Client: The target is the chaperone NapD from Betaproteobacteria: MKIVSLVLKYLPEHTRDVQLGVEAVPGASVAHDQGDGRMLVLIEDGEGYAVSDSIIQVHHVPHVMSVTLAYEYCDDALEPEEA

The starting minibinder is: SEEEIVRRIFSILDRISRLVGELSEAVRKRAEGRGVKLEDIMELFRIIREYLREVRGLIRELKKYRSKYIREIVLRFLIATFLLQNLKEEVASQ

Computed backbone of the complex, before any changes:
């Protein structure tokens, strides 16, 4: 399982357009947004797309001024238990 | 154990949620000129950051169990972190 979080900045007047653009990206969802020009977006792994491609697609959502990678969770490459 | 780690994380996340609420109210009151000192706000930031640091460490420990709670835990952690950063920027703009 992989979860990537992105913080998007945008002008508040474009809140709905940015939300719609994000929801159209494979594996992406709006985790939190108060309409104040900052949005928390999650991208989760799934079938038919790559998380890295979806991150790029979020950058192309109309009206997005910046995208910051805030956090990544990945348990697919677990390390062996220490003795 | 997994159960102990999960209980600890949820306990801390609940405490963070209450503290973020207190911080949000304090930031709003300061913006309205209602006598909230910056030092009191900064102390709340410090306390919440310490709790978030602890949760991050516990999430790392939880990875080996592949817990069914991990998605919920990560989501709550991310939302709290996001809200804290937003409040930090609001204070900076005051």
């Amino acid at each position: 399982m992989k979860i990537v979080s992105l913080v998007l900045k945008y002008l508040p007047e474009h809140t709905r357009d940015v939300q719609l653009g994000v929801e159209a990206v494979p594996g992406a969802s709006v985790a939190h947004d108060q309409g104040d020009g900052r949005m928390l977006v999650l991208i989760e792994d799934g079938e038919g797309y790559a998380v890295s491609d979806s991150i790029i697609q979020v950058h192309h959502v109309p009206h997005v001024m910046s995208v910051t990678l805030a956090y990544e969770y990945c348990d697919d490459a677990l390390e062996p238990e220490e003795a | 154990s997994e159960e102990e780690i999960v209980r600890r994380i949820f306990s801390i996340l609940d405490r963070i949620s209450r503290l973020v609420g207190e911080l949000s109210e304090a930031v709003r009151k300061r913006a309205e000129g209602r006598g909230v000192k910056l030092e009191d706000i900064m102390e709340l930031f410090r306390i919440i950051r310490e709790y978030l640091r602890e949760v991050r460490g516990l999430i790392r420990e939880l990875k080996k169990y592949r817990s069914k709670y991990i998605r919920e835990i990560v989501l709550r952690f991310l939302i709290a972190t996001f809200l804290l950063q937003n409040l930090k920027e609001e204070v900076a703009s005051q």

Consultant: Every structure and outcome here reflects how a predictive model sees the interface, not a laboratory measurement.

Client: The first candidate mutates the binder with Arg66→Lys and Asn86→Trp. Loop residue Arg66 contacts target Asp75 and Leu78; Asn86, in helix 3, contacts target Arg38. What happens?

Consultant: Predicted affinity is far lower than for the starting design, which remains our reference. Lys66 loses both contacts. Trp86 reaches target Gln34, Asp36 and Arg38, but binder Glu89 loses its salt bridge to target Lys9. Either mutation could be responsible.

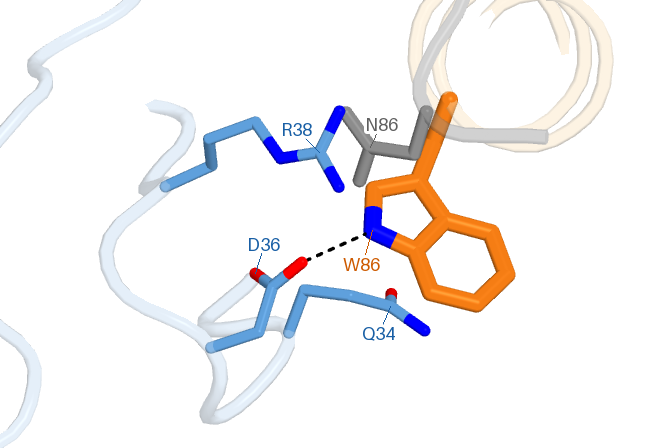
Asn86→Trp, old side chain gray and new orange, with target Gln34, Asp36 and Arg38 in blue. Here and below, any dashes link polar atoms that lie close in one sampled model; a bond that most other predictions lack is treated as absent in the text.

Client: What about Arg66→Ile with Ile79→Ala? Ile79, in helix 3, rests against target His32.

Consultant: That is expected to hurt. Ile66 only grazes target Asp75, and Ala79 hardly reaches target Leu40, so lost packing is a plausible cause.

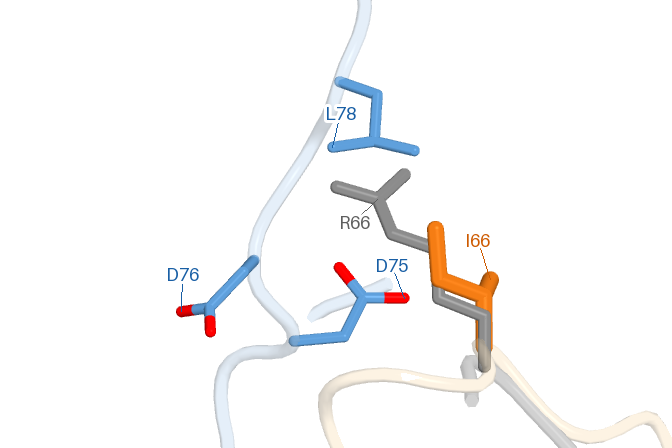
Arg66→Ile beside target Asp75, Asp76 and Leu78.

Client: And Arg66→Phe with Phe77→Glu, replacing a helix 3 ring that leans on target Tyr71?

Consultant: This is a much poorer predicted binder. Phe66 merely brushes target Leu78, and Glu77 finds no lasting partner. Glutamate is probably a poor substitute for aromatic packing.

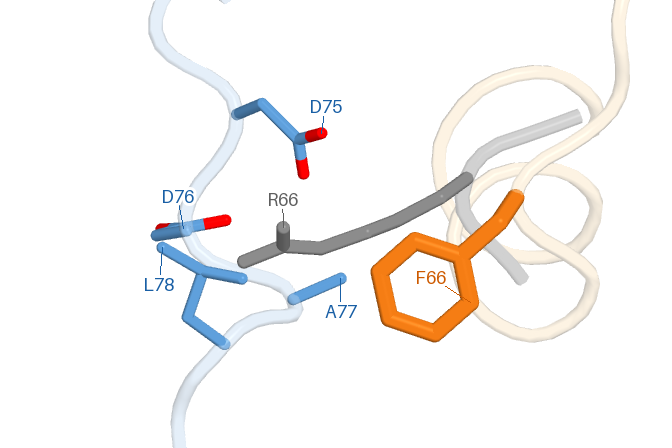
Arg66→Phe with target Asp75 through Leu78.

Client: Next come Phe82→Met and Asn86→Gln. Phe82, in helix 3, nestles among target Val7, His32, Arg38, Met39 and Leu40.

Consultant: Predicted affinity is much lower. Met82 keeps only target Leu40, while Gln86 lets go of target Arg38. A flexible chain seems unable to cover the ring's broad patch.

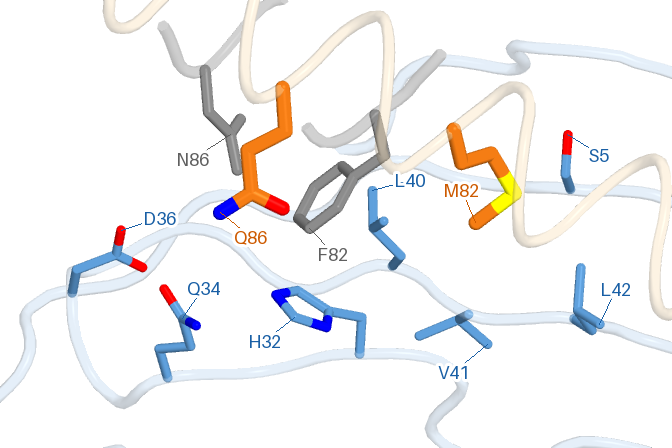
Phe82→Met and Asn86→Gln near target His32, Gln34, Asp36 and Leu40.

Client: How about Val74→His and Leu78→Glu in helix 3? Val74 touches target Ile3 and Tyr73; binder Leu78 touches target Ser5 and Tyr71.

Consultant: They are expected to hurt greatly. Both positions keep their partners, and Glu78 hydrogen-bonds to target Ser5, but binder Ile59 leaves target Tyr73. Burying polar groups on this largely hydrophobic surface probably costs more than the bond repays.

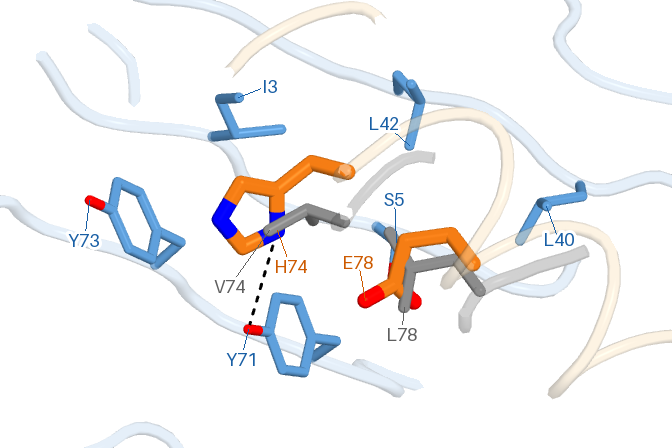
Val74→His and Leu78→Glu facing target Ile3, Ser5, Tyr71 and Tyr73.

Client: What of Thr81→Asn and Glu90→Asp, also in helix 3? Thr81 has no stable target contact, and Glu90 lies near target Asp36, another negative charge.

Consultant: Predicted affinity is higher, and this candidate becomes the reference. Asn81 still has no partner, while Asp90 forms a salt bridge with target Arg38. Trading repulsion for attraction is the likely benefit, though neither mutation is tested alone.

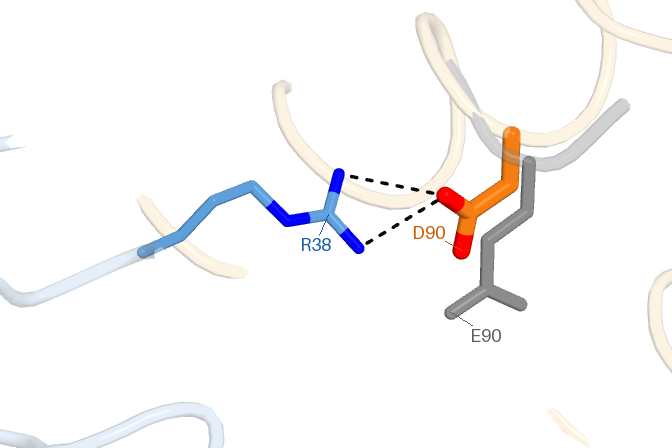
Glu90→Asp with target Arg38.

Client: Now Lys63→Ser and Leu78→Met. Lys63, in helix 2, touches target Tyr73 and hydrogen-bonds to the backbone of target Cys74; binder Leu78 lies over the target's strands.

Consultant: This is a better predicted binder, so both mutations join the reference. Ser63 retains target Tyr73 without that hydrogen bond. Met78 adds target Ile3 to Ser5 and Tyr71, and binder Leu83 gains target His32. Methionine may fit this surface more closely, but the credit belongs to the pair.

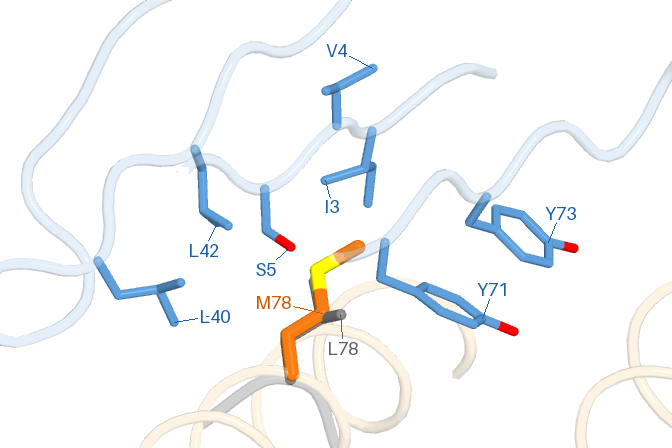
Leu78→Met against target Ile3, Ser5 and Tyr71.

Client: What do Leu75→Arg and Asp90→Glu do? Leu75, in helix 3, sits on target Leu42, and Asp90 pairs with target Arg38.

Consultant: Predicted affinity falls far below the new reference. Arg75 keeps target Leu42 and pairs with target Glu44, but Glu90 loses its salt bridge. That suggests length matters at position 90 as well as charge.

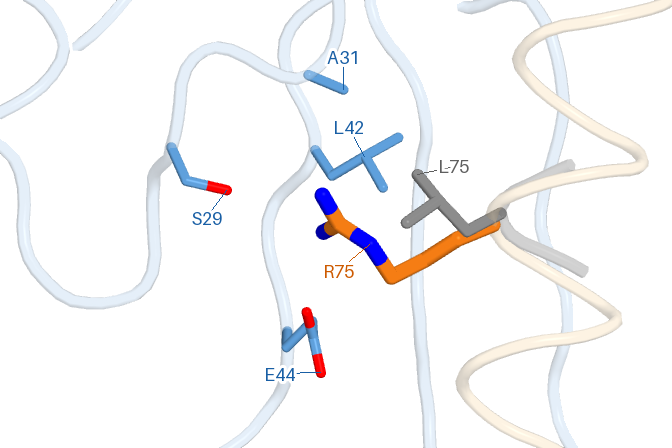
Leu75→Arg near target Leu42 and Glu44.

Client: And Leu75→Asp with Phe82→Met? In the reference, Phe82's patch also includes target Gln34.

Consultant: The pair is expected to hurt. Asp75 scarcely meets target Leu42, and Met82 holds only target Arg38, Met39 and Leu40. Thinner hydrophobic packing probably explains it.

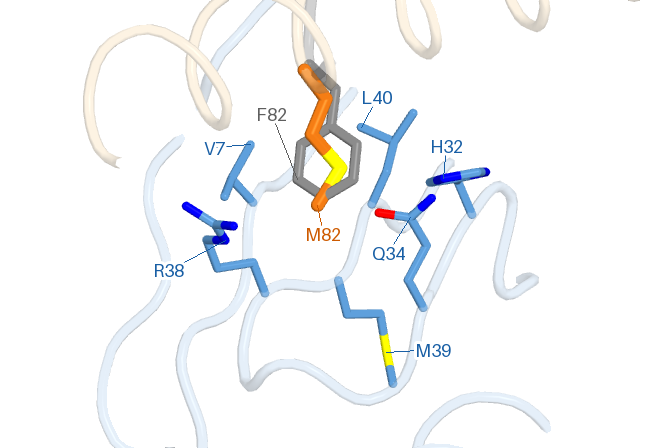
Phe82→Met amid target Val7, His32, Gln34, Arg38, Met39 and Leu40.

Client: Consider Ile70→Leu with Asp90→Tyr. Ile70, in helix 3, contacts target Met1 and Tyr73.

Consultant: That gives a far poorer predicted binder. Leu70 keeps both partners, whereas Tyr90 has none and binder Asn86 stops packing against target Arg38. The loosened hold on that arginine is the likelier cause.

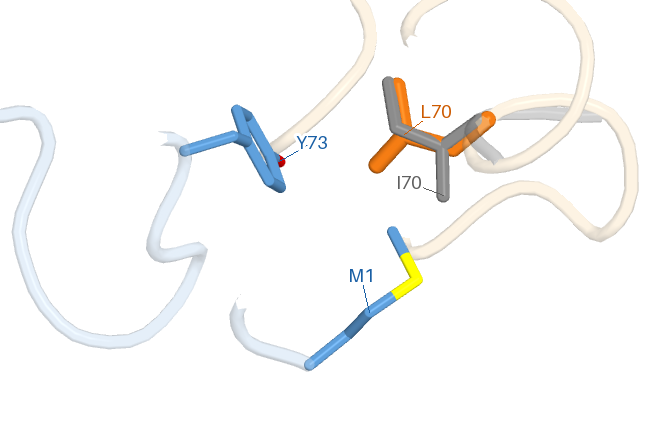
Ile70→Leu with target Met1 and Tyr73.

Client: What about Ile70→Trp and Met78→Tyr, where Met78 covers target Ile3, Ser5 and Tyr71?

Consultant: Predicted affinity is lower. Tyr78 adds packing and hydrogen bonds to the target backbone, but Trp70 moves to target Cys74 and Asp75, and binder Ser63 loses target Tyr73. The larger rings may disturb the surrounding fit.

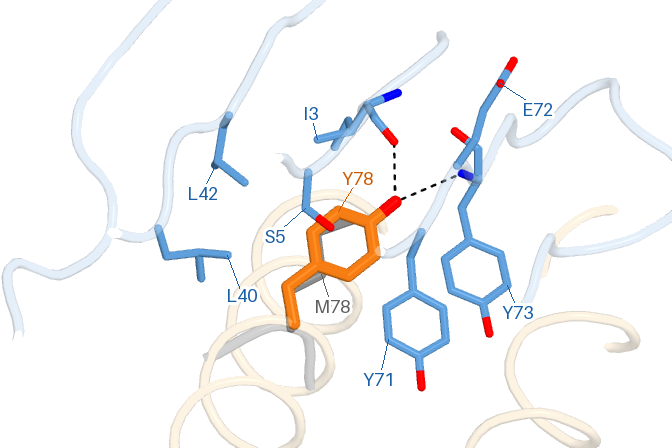
Met78→Tyr among target Ile3, Ser5, Leu42, Tyr71 and Tyr73.

Client: And Leu75→Ala with Asn86→Glu? Asn86 now packs and hydrogen-bonds with target Gln34 and Arg38.

Consultant: It is a poorer predicted binder. Ala75 hardly reaches target Leu42, Glu86 sits near target Asp36, and binder Glu89 loses target Lys9. Lost packing and charge repulsion may both contribute.

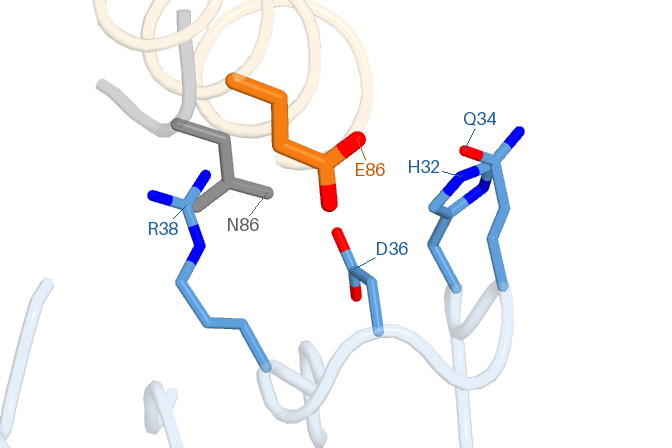
Asn86→Glu near target Gln34, Asp36 and Arg38.

Client: Next are Arg71→Asn and Phe82→Ala. Arg71, in helix 3, forms a salt bridge with target Glu44.

Consultant: These are expected to hurt severely. The binder cannot be placed reliably, so no contacts explain the result. Removing both a salt bridge and a large ring may leave too little anchorage.

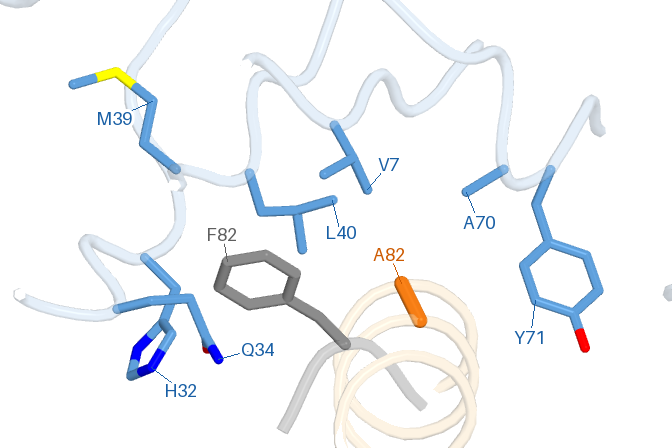
Phe82→Ala with target Val7, His32, Met39 and Leu40.

Client: How do Arg60→Ser and Asp90→Ile fare? Arg60, in helix 2, has no regular target partner, unlike Asp90.

Consultant: Predicted affinity is far lower. Neither new residue engages the target, binder Asn86 loses its backbone hydrogen bond to target Arg38, and binder Glu89 loses target Lys9. Asp90 may steady this polar network.

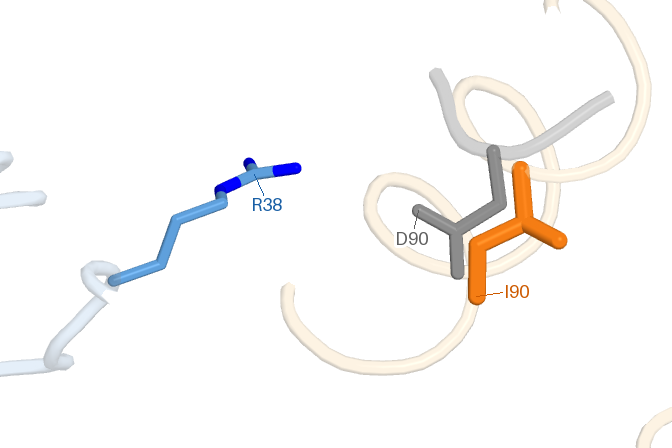
Asp90→Ile with target Arg38.

Client: And Lys64→Gln with Phe82→Lys? Lys64, in helix 2, makes no persistent target contact.

Consultant: They are expected to hurt. Gln64 stays unengaged. Lys82 hydrogen-bonds to target His32 and the backbone of target Arg38, which apparently cannot replace packing against target Val7 and Met39.

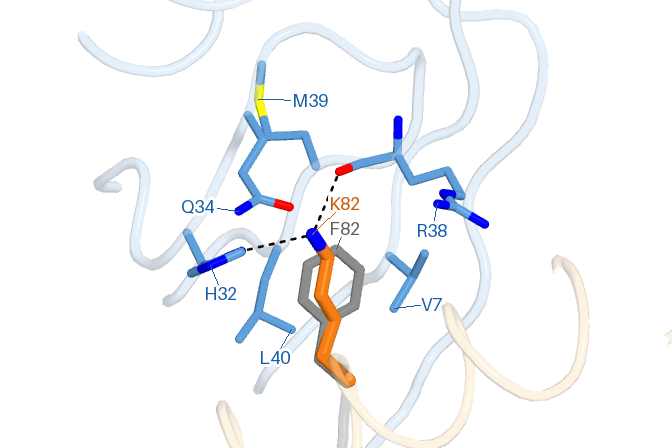
Phe82→Lys among target Val7, His32, Arg38, Met39 and Leu40.

Client: What about Phe82→Thr with Asn86→Glu, two positions that share target Gln34 and Arg38?

Consultant: The candidate is a much poorer predicted binder. Thr82 hydrogen-bonds to target Ser5 and Glu86 pairs with target Arg38, but the binder shifts, taking its residues 59, 63 and 70 off target Tyr73. The new polar bonds seem not to compensate.

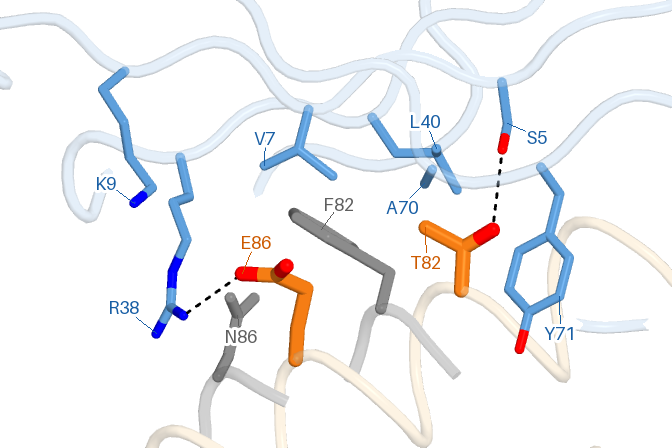
Phe82→Thr and Asn86→Glu near target Ser5, Val7, Arg38 and Leu40.

Client: And Ile79→Ser with Phe82→Ala? Ile79 now only skims target Ala31, His32 and Leu40.

Consultant: Predicted affinity is much lower. Ser79 grazes target Leu40, which is also Ala82's only partner, and binder Asn86 loses target Gln34. The missing ring is the probable cause.

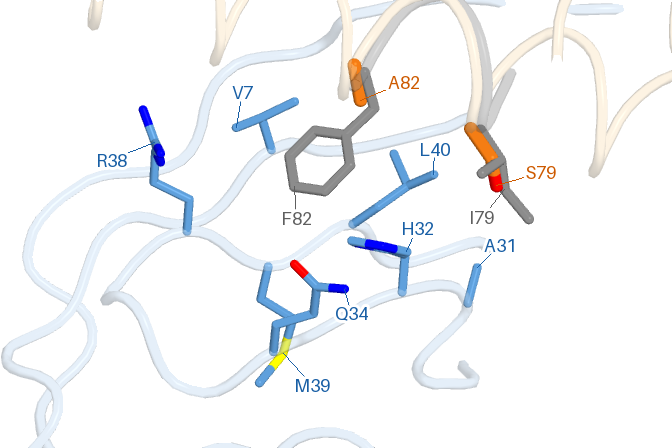
Ile79→Ser and Phe82→Ala facing target Val7, Ala31, His32 and Leu40.

Client: What of Lys64→Leu with Arg66→Lys? Arg66 now forms a salt bridge with target Glu79.

Consultant: Predicted affinity is about the same, and the reference stands. Leu64 has no steady partner, while Lys66 makes a salt bridge and a hydrogen bond with target Asp75. Here one charge pair seems to substitute for another.

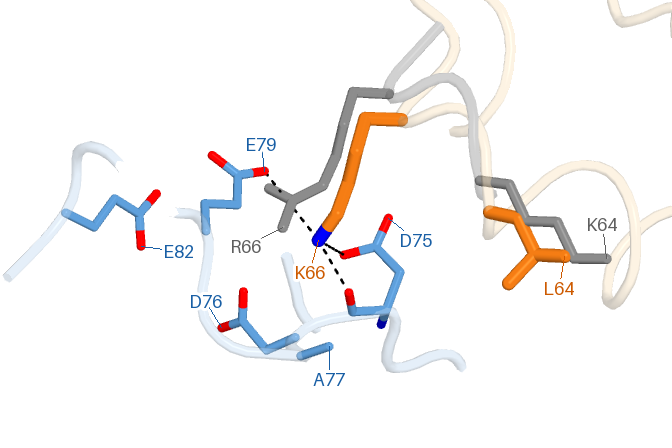
Lys64→Leu and Arg66→Lys with target Asp75, Asp76 and Glu79.

Client: Which design is best overall?

Consultant: The reference carrying Lys63→Ser, Leu78→Met, Thr81→Asn and Glu90→Asp is a far better predicted binder than the start, with a confidently modelled interface: SEEEIVRRIFSILDRISRLVGELSEAVRKRAEGRGVKLEDIMELFRIIREYLREVRGLIRELSKYRSKYIREIVLRFMIANFLLQNLKEDVASQ

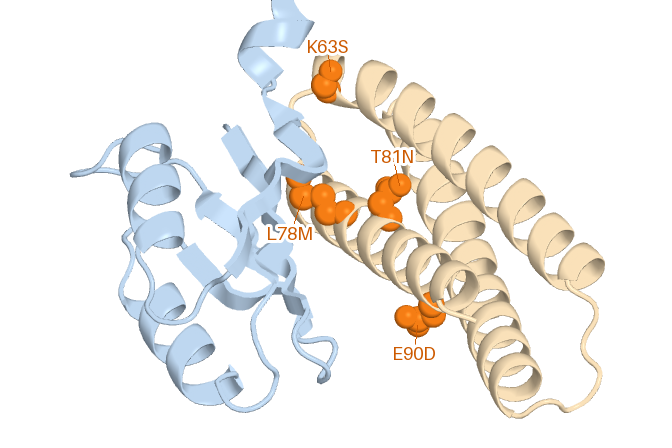
The final complex, target pale blue and binder pale orange, with side chains that differ from the start as orange spheres.

Client: So what does this target want?

Consultant: The predictions favor a hydrophobic face on binder helix 3, laid across the target's strands. Phe82 covers the patch around target Val7, His32 and Leu40. Met78, Ile70, Val74, Leu75 and Phe77 together cover target Met1, Ile3, Leu42, Tyr71 and Tyr73.

Around that face, they favor matched polar groups on the binder: neutral Asn86 and short, acidic Asp90 at target Arg38, Glu89 at target Lys9 and Arg38, Arg71 at target Glu44, and a positive residue at position 66 near the target's acidic tail.

Because the mutations come in pairs, individual effects remain inferences. Still, the predictions argue against replacing Phe82 or Asp90, putting charges on the hydrophobic face, or placing large rings at both 70 and 78, even when new hydrogen bonds appear.